User: The target is 2-iminobutanoate/2-iminopropanoate deaminase, a bacterial enzyme.
Target sequence: MVRKVYNAEGVAASGPYSHAVDAGEFVYFSGQTAMNTIDGPDLTGNIAAQTEQCFNNLFKVMAEADVTSEDVVKVNVYLTTMKNFDAMNEVYKTLFQAPYPARTCVAVLELPLGAEVEIEIVAKK
Starting nanobody sequence: QVQLVESGGGSVQAGGSLRLSCAASGSLSDNVIVGWFRQAPGKEREGVAALINRFDVAYYANSVKGRFTVSLDNAKNTVYLQMNSLKPEDTALYYCAAYENVRGAPLREKYVDYWGQGTQVTVSA

In silico complex, binder last:
């Protein structure tokens, strides 16, 4: 079996992963941080801006996979502290409408590249 | 309330180019999705190109990828569709569309809030 994959220009691909994998009915996306943005600004400490950039990166990959926010069925949000939840959520709520995708939001010990927000999605074709 | 008025349609020989314009009356927000649909005789209206302005992410129907480019000039409040390498199969009535919420579905009619009246494009062999 050869994986059908999607990769977007402007989003870094510097490791042993694809930006998304097409699994037939569902598309699975790698998690995105603001630090995955090629030539992006340093957004350390700015949770809203990091969240915005995570979604910008995901929307670039979604366009390659021909899926939209309406097709998203699961979102995983990884923070480095739950104190950042409200700042993340203010951006998040502008990107989806009812009925909402399923969501998990947790705080983890650390994220790659000094990121404070990482977001991954699953979409249904 | 936004009104959309298309222009730039006409007749062209195969291999030629046209640029469609769509003037919007009223302000389009940064969150807008703008795009183009077309309806050929005897066929259902289909999405051609759409732009999520907030992220500068474009979606294209497979039949037009690499030939058509959608853009928005925020200063002129005008949506463009640059159509290159035109084929007889591109003959259709072209509609400008806007959806004032990034949470919509580019290339799909479901959440379109505003439609233009259409401009005819005819491509002769």

Expert: Both the bound structures and the verdicts on binding here are computed, the verdicts coming from how good each predicted interface looks; nothing was measured.

User: Then take the first round, R54K/G104S/Y111V. Arg54 is in CDR2 of the nanobody, and Gly104 and Tyr111 are in CDR3. What do the three mutations do together?

Expert: Together they are predicted to be very harmful, so the starting design remains the parent. (Numbers simply run along each chain, not by an antibody scheme.) In the parent, the binder's Arg54 forms a salt bridge with the target's Glu52 and a hydrogen bond to its Thr94, Tyr111 hydrogen-bonds to and packs against the target's Glu70, and Gly104 only grazes Ser69. With the variant, the model finds no binding arrangement it trusts, so the new contacts can't be read. One likely factor is that valine has no hydroxyl to replace tyrosine's hydrogen bond, but the round can't divide the blame.

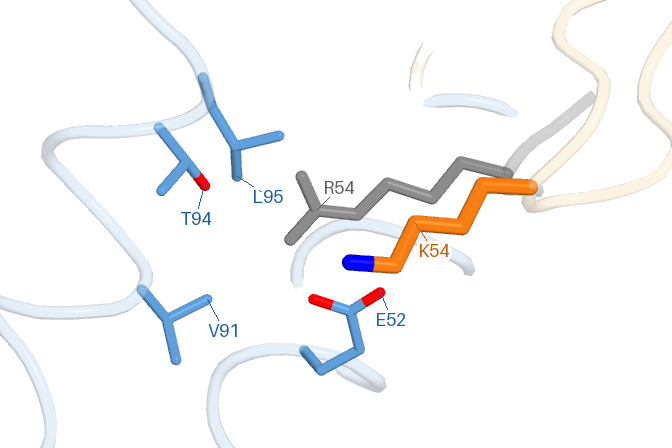
R54K, with the variant laid onto the parent's pose: the old side chain is gray, the new one orange, and the target's Glu52, Val91, Thr94 and Leu95 are blue. These views use one predicted model apiece and draw its polar contacts as dashes; some don't hold up in repeat predictions, and the text doesn't count them.

User: Next is K110E, a charge reversal in CDR3. Lys110 forms a salt bridge with the target's Glu70. What happens when it becomes Glu?

Expert: Computed binding goes up, and K110E is carried forward in the new parent. That is surprising from the contacts alone: the salt bridge disappears, and Glu110 makes no lasting contact with the target. The only gain listed is elsewhere, where the binder's Tyr59 now also packs against the target's Val67. That seems a small return for a lost ion pair, so the contacts don't really explain the improvement.

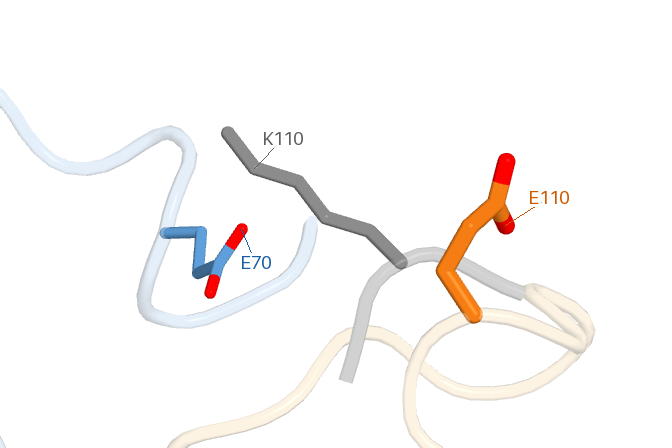
K110E, drawn with the target's Glu70.

User: That brings up Tyr59 itself, in CDR2. It packs against the target's Ala63, Val67 and Thr68, and its side chain hydrogen-bonds to the backbone of Val67. What does Y59G do?

Expert: It is expected to hurt badly, and the parent stands. The model no longer settles on a believable complex. Glycine has no side chain, so it can supply neither the packing nor the hydrogen bond, which is probably why the loss is so large.

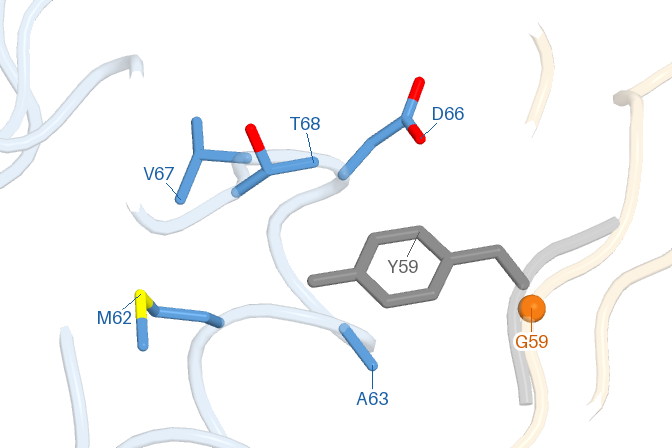
Y59G, with the variant laid onto the parent's pose, beside the target's Met62, Ala63, Asp66, Val67 and Thr68.

User: Now a mixed round, I52V/G104W/Y111E. It trims Ile52 in CDR2, puts a large ring at position 104 and places an acid at 111. How does that combination fare?

Expert: The modelled interaction gets much weaker, and none of the three mutations is kept. Before the change, the binder's Ile52 packs on the target's Phe59, Gly104 lies at the edge of Ser69, and Tyr111 hydrogen-bonds to Glu70. Afterwards there is no reliable pose to compare. Glu111 would bring a negative charge to a spot where the parent touches the target's own Glu70, so repulsion is a plausible contributor. The other two mutations could matter just as much.

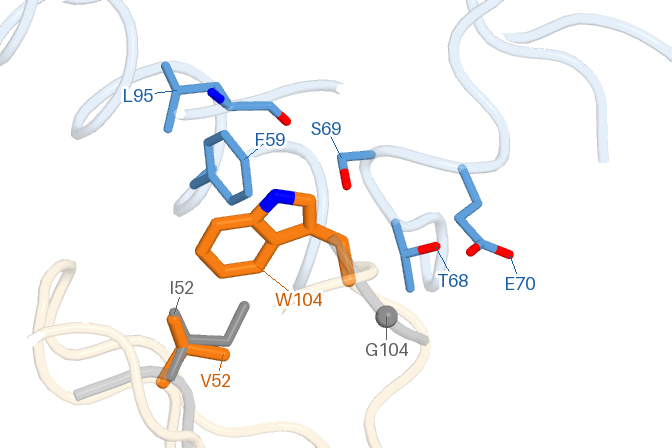
G104W and I52V, with the variant laid onto the parent's pose, near the target's Phe59, Thr68, Ser69, Glu70 and Leu95.

User: What about R103N? In the current parent, Arg103 in CDR3 packs against the target's Gln97.

Expert: R103N is predicted to be harmless, with computed binding essentially level, so Arg103 stays. The shorter Asn103 still packs on Gln97, adds packing on the target's Phe96 and hydrogen-bonds through its side chain to the backbone there. Meanwhile, the binder's Tyr59 loses its packing on Val67. Asparagine is polar too, which may be how it finds a substitute contact, and the gains and losses appear to offset each other.

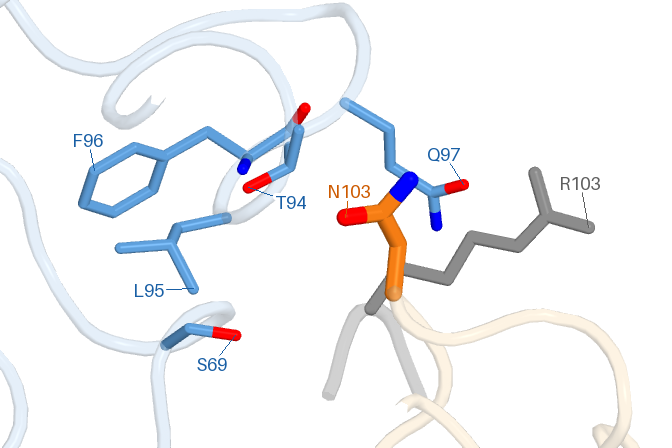
R103N, with the target's Ser69, Thr94, Leu95, Phe96 and Gln97.

User: Back in CDR2, the binder's Phe55 packs against the target's Phe55, Asn56, Phe59 and Leu95. Would a lysine do there, as in F55K?

Expert: No, the prediction is a severe loss, and the parent is unchanged. The model can't place this variant with any confidence. Three of the four target residues around the binder's Phe55 are greasy, and lysine swaps an aromatic ring for a charged chain. That mismatch is the likely reason.

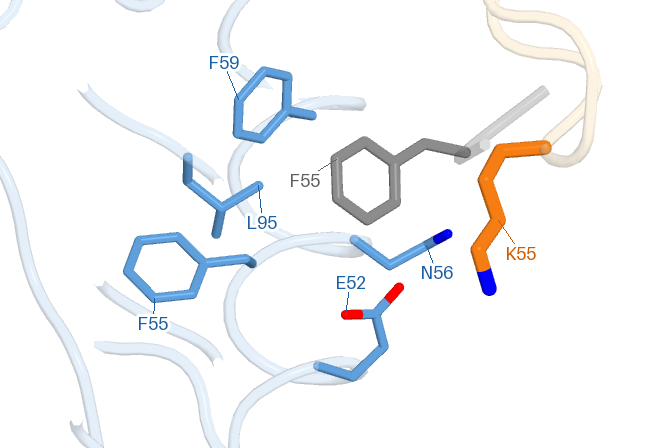
F55K, with the variant laid onto the parent's pose, among the target's Glu52, Phe55, Asn56, Phe59 and Leu95.

User: Consider V102H in CDR3. Val102 makes only marginal contact with the target's Thr94 and Leu95.

Expert: Computed binding goes down, though not drastically, and Val102 is retained. His102 has the same marginal contact with Thr94 and Leu95, and the binder's Ala105 even gains packing on the target's Thr68. Nothing in those contacts accounts for the drop. Histidine is larger and more polar than valine, so it may suit the loop less well, but that is only a guess.

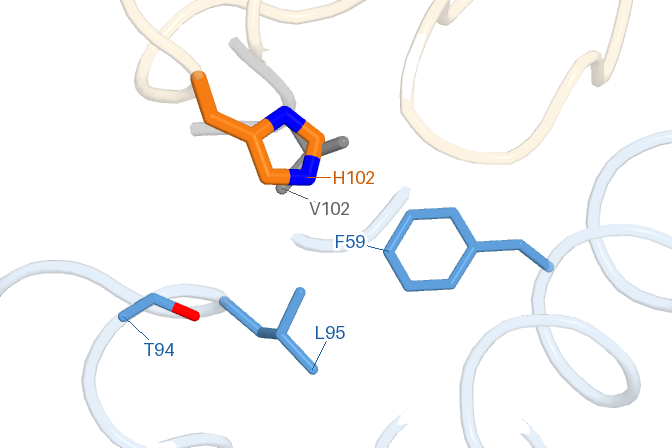
V102H, beside the target's Phe59, Thr94 and Leu95.

User: Another triple is V32I/I52F/R103K. Val32 is in CDR1 and has no steady contact with the target, while Ile52 packs on Phe59 and Arg103 on Gln97. Does the set work?

Expert: It is expected to hurt, by a clear but not extreme margin, so all three are dropped. The direct contacts look preserved: Ile32 still has no steady partner, Phe52 packs on the target's Phe59, and Lys103 packs on Gln97. The visible change is that the binder's Tyr59 no longer packs on Val67. The same loss came with R103N, where binding held level, so it isn't a sufficient explanation. The culprit can't be identified.

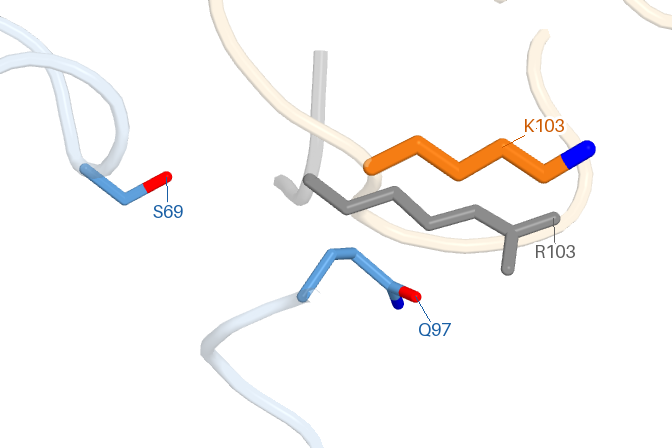
R103K, near the target's Ser69 and Gln97.

User: Glycine removed everything at position 59. Does Y59K, which restores a long side chain, do any better?

Expert: It doesn't appear to; Y59K is predicted to be very harmful too, and Tyr59 stays. Again there is no dependable bound model. Lysine has length but no aromatic ring, so length alone probably can't replace tyrosine's packing on the target's Ala63, Val67 and Thr68.

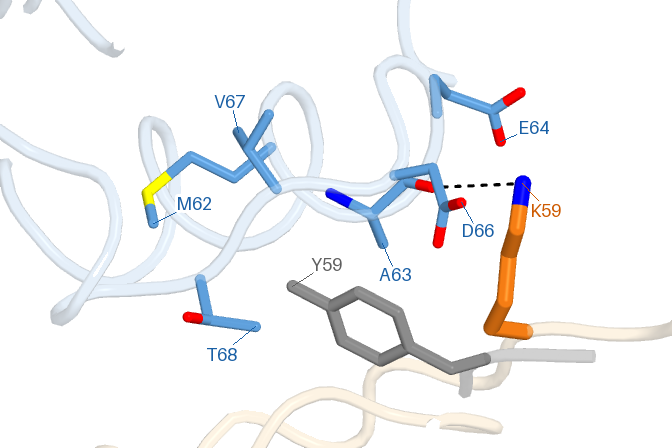
Y59K, with the target's Met62, Ala63, Glu64, Asp66, Val67 and Thr68.

User: Position 104 has so far changed only in company. What does G104V do alone? Gly104 barely reaches the target's Ser69.

Expert: The modelled interaction gets stronger, and G104V joins K110E in the parent. Val104 itself makes only light contact, now with the target's Ser69, Glu70 and Gln97. The larger gains are at its neighbors: the binder's Asn101 hydrogen-bonds to Gln97, and Arg103's side chain hydrogen-bonds to the backbone of Lys93 and Thr94. Valine is less flexible than glycine, so it may help hold the loop in a shape that favors those contacts.

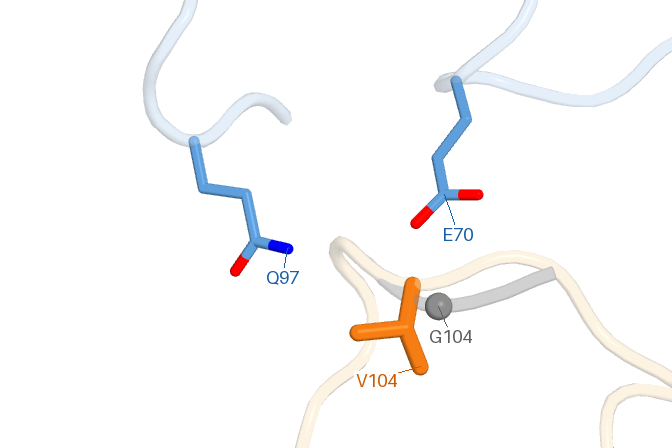
G104V, drawn with the target's Glu70 and Gln97.

User: Tyr99, also in CDR3, has no steady contact with the target. Is it free to change, as in Y99E?

Expert: Apparently not: computed binding falls sharply, and Tyr99 is kept. Glu99 doesn't touch the target either, but the surrounding loop changes its contacts. The binder's Val104 gains packing on the target's Phe59 and a backbone hydrogen bond to Ser69. In exchange, Asn101 loses its bond to Gln97, and Arg103 loses its bonds to the backbone of Lys93 and Thr94. Tyr99 may support the loop from within, a job for which a charged side chain is poorly suited.

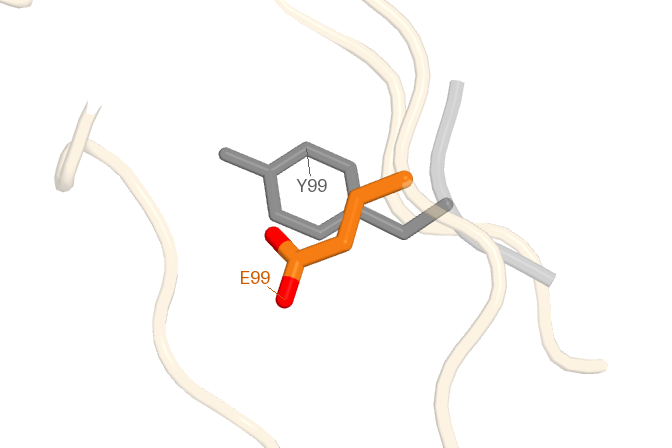
Y99E, where no target residue is close enough to be drawn.

User: In CDR2, Val57 packs on the target's Phe59 and Lys60. How does V57K look?

Expert: It is expected to hurt a great deal, and the parent stays as it was. No trustworthy pose comes back. Lys57 would put a positive charge where valine had packed against the target's Lys60, so repulsion between like charges is a reasonable suspect.

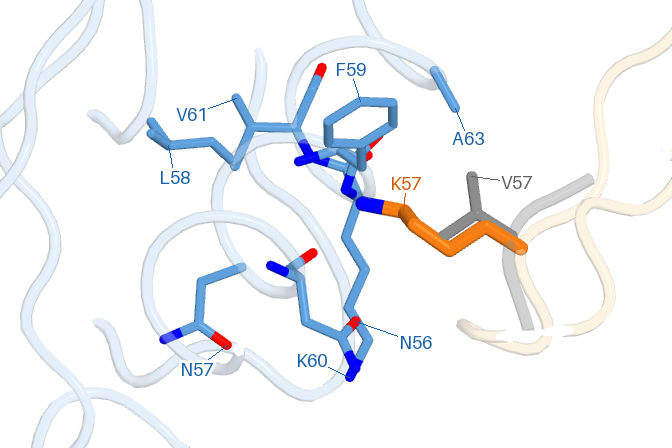
V57K, with the variant laid onto the parent's pose, near the target's Asn56, Asn57, Leu58, Phe59, Lys60, Val61 and Ala63.

User: The next round is F55D/V57I/Y111T: an acid for Phe55, a slightly larger greasy residue for Val57, and a small hydroxyl residue for Tyr111. What is the combined effect?

Expert: It is predicted to be very harmful, and nothing is carried forward. The complex can't be modelled convincingly, so the packing of Phe55 and Val57 and Tyr111's contact with the target's Glu70 have no readable successors. Asp55 would set a charge among mostly greasy target residues, a likely problem given how F55K fared. What V57I or Y111T contributes is hidden by the combination.

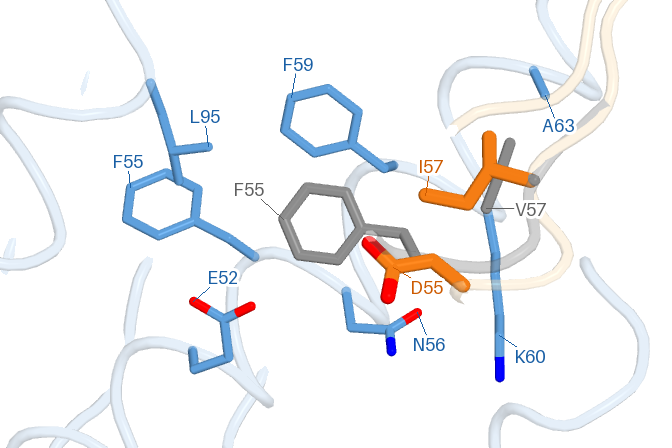
F55D and V57I, with the variant laid onto the parent's pose, by the target's Glu52, Phe55, Asn56, Phe59, Lys60, Ala63 and Leu95.

User: Ala105 in CDR3 is small already, and it packs on the target's Thr68 and Glu70. Does it matter if even that methyl group goes, in A105G?

Expert: By the predictions, it matters a lot: binding drops steeply, and Ala105 remains. Gly105 forms a backbone hydrogen bond to Glu70 but loses the packing. Farther away, the binder's Arg54 no longer packs on the target's Leu95, and Arg103 loses its hydrogen bond to the backbone of Thr94. Glycine's extra flexibility may loosen the loop, which would fit losses beyond the mutated position.

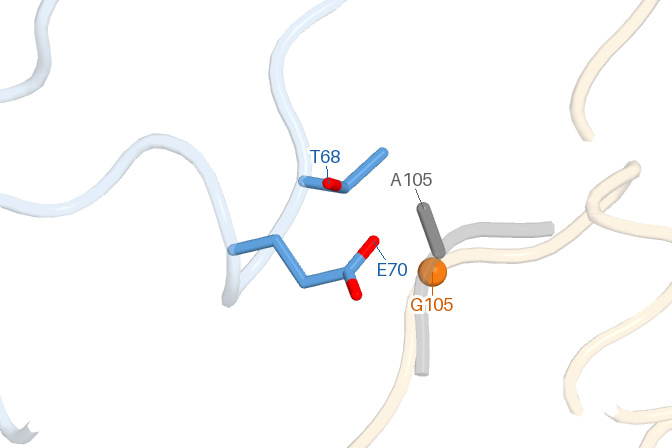
A105G, beside the target's Thr68 and Glu70.

User: Now D30R/N31D/E100L. Asp30 and Asn31 are in CDR1 and Glu100 is in CDR3, and none has a steady contact with the target. What do the three do together?

Expert: Together they are expected to help, and all three enter the parent alongside K110E and G104V. Arg30 now forms a salt bridge with the target's Glu52, the same acid that the binder's Arg54 engages. Asp31 and Leu100 still have no steady contact. Opposite charges meeting at Glu52 offer a natural reason for the gain, but the mutations weren't separated, so Arg30 can't be given sole credit.

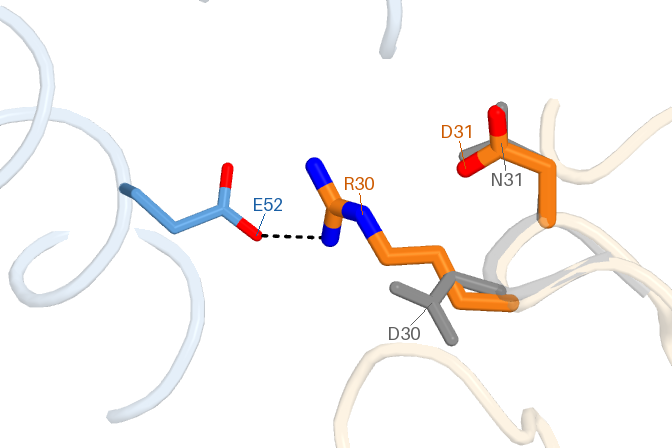
D30R and N31D, with the target's Glu52.

User: Position 102 was worse with histidine. Does a greasy replacement, V102L, behave differently?

Expert: It is predicted to be neutral, leaving binding about where it was, so the parent keeps Val102. Leu102 brushes the target's Ser69 as well as Thr94 and Leu95, while the binder's Ala105 loses its packing on Glu70. Leucine is greasy like valine, which may be why it is tolerated better than histidine.

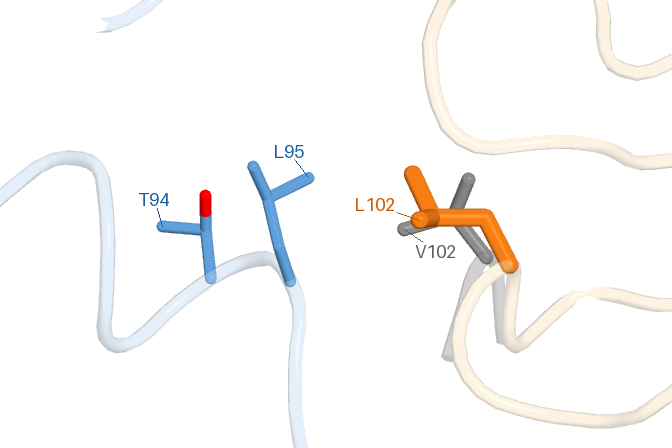
V102L, beside the target's Thr94 and Leu95.

User: With the parent changed, does Y99E deserve a different verdict?

Expert: The verdict is the same: a large predicted loss, with Tyr99 retained. Some contacts do appear. The binder's Arg103 forms a salt bridge with the target's Glu70, and Val104 packs on Phe59 and makes a backbone-to-backbone hydrogen bond with Ser69. But Asn101 loses its bond to Gln97, while Arg103 loses its backbone bond to Ser69 and its packing on Thr94. The repeat supports the idea that Tyr99 helps shape the loop, even without touching the target.

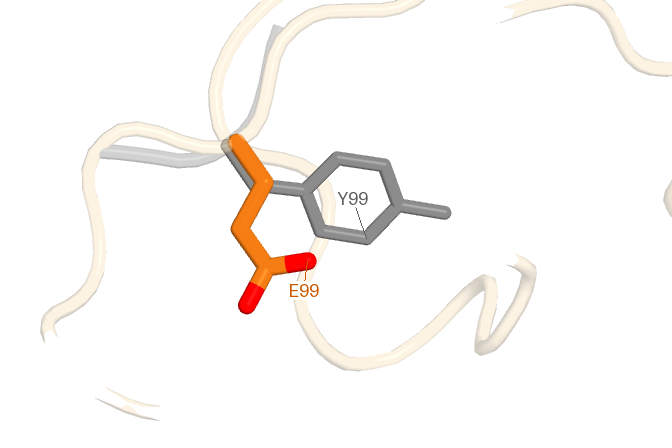
Y99E in the later parent, where no target residue is close enough to be drawn.

User: Asn101's hydrogen bond to the target's Gln97 keeps coming up. What if it is removed with N101S?

Expert: Computed binding barely moves, so N101S isn't adopted. Ser101 has no steady contact with the target, and the bond to Gln97 is gone. Serine is polar but shorter, which probably explains the lost reach. The level result suggests that this bond adds little by itself.

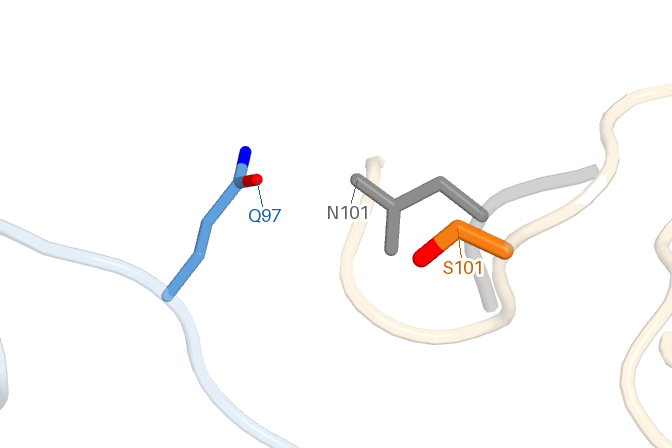
N101S, drawn with the target's Gln97.

User: Which design comes out best overall?

Expert: The best is the parent carrying K110E, G104V and D30R/N31D/E100L, with a large predicted improvement over the start.
Final nanobody sequence: QVQLVESGGGSVQAGGSLRLSCAASGSLSRDVIVGWFRQAPGKEREGVAALINRFDVAYYANSVKGRFTVSLDNAKNTVYLQMNSLKPEDTALYYCAAYLNVRVAPLREEYVDYWGQGTQVTVSA

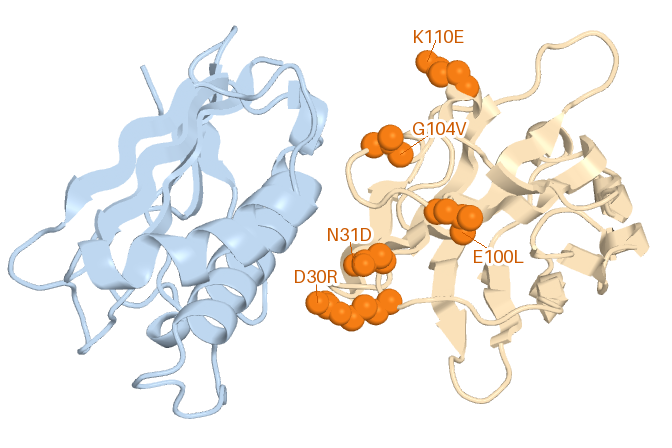
The whole final complex, with the target in pale blue, the binder in pale orange, and the side chains that differ from the start as orange spheres.

User: What does this target want from a binder?

Expert: The predictions favor a greasy, partly aromatic CDR2 set against the target's helices. Keep Phe55 against the target's Phe55, Phe59 and Leu95: lysine there fails alone, and aspartate fails in a combination. Keep Tyr59 for its ring and its hydrogen bond to the backbone of Val67, since neither glycine nor lysine replaces it. At position 57, keep valine and avoid a positive charge near the target's Lys60. Ile52 packs well on Phe59, but its replacements were tried only in groups.

The target's Glu52 appears to favor positive partners. Arg54 and Arg30 both pair with it in the final model, though neither was tested alone. Tyr111 looks worth keeping beside Glu70: valine, glutamate and threonine each appeared in a failing combination, so the evidence is suggestive only.

In CDR3, shape seems to count as much as contact. Valine at 104 helps, alanine at 105 should not become glycine, and Tyr99 should not become glutamate even though it doesn't touch the target. Position 102 accepts valine or leucine better than histidine. Positions 101 and 103 are more forgiving, as N101S and R103N each leave predicted binding level. Glutamate at 110 is favored for reasons the contacts don't show, a reminder that losing a visible salt bridge need not mean a worse prediction.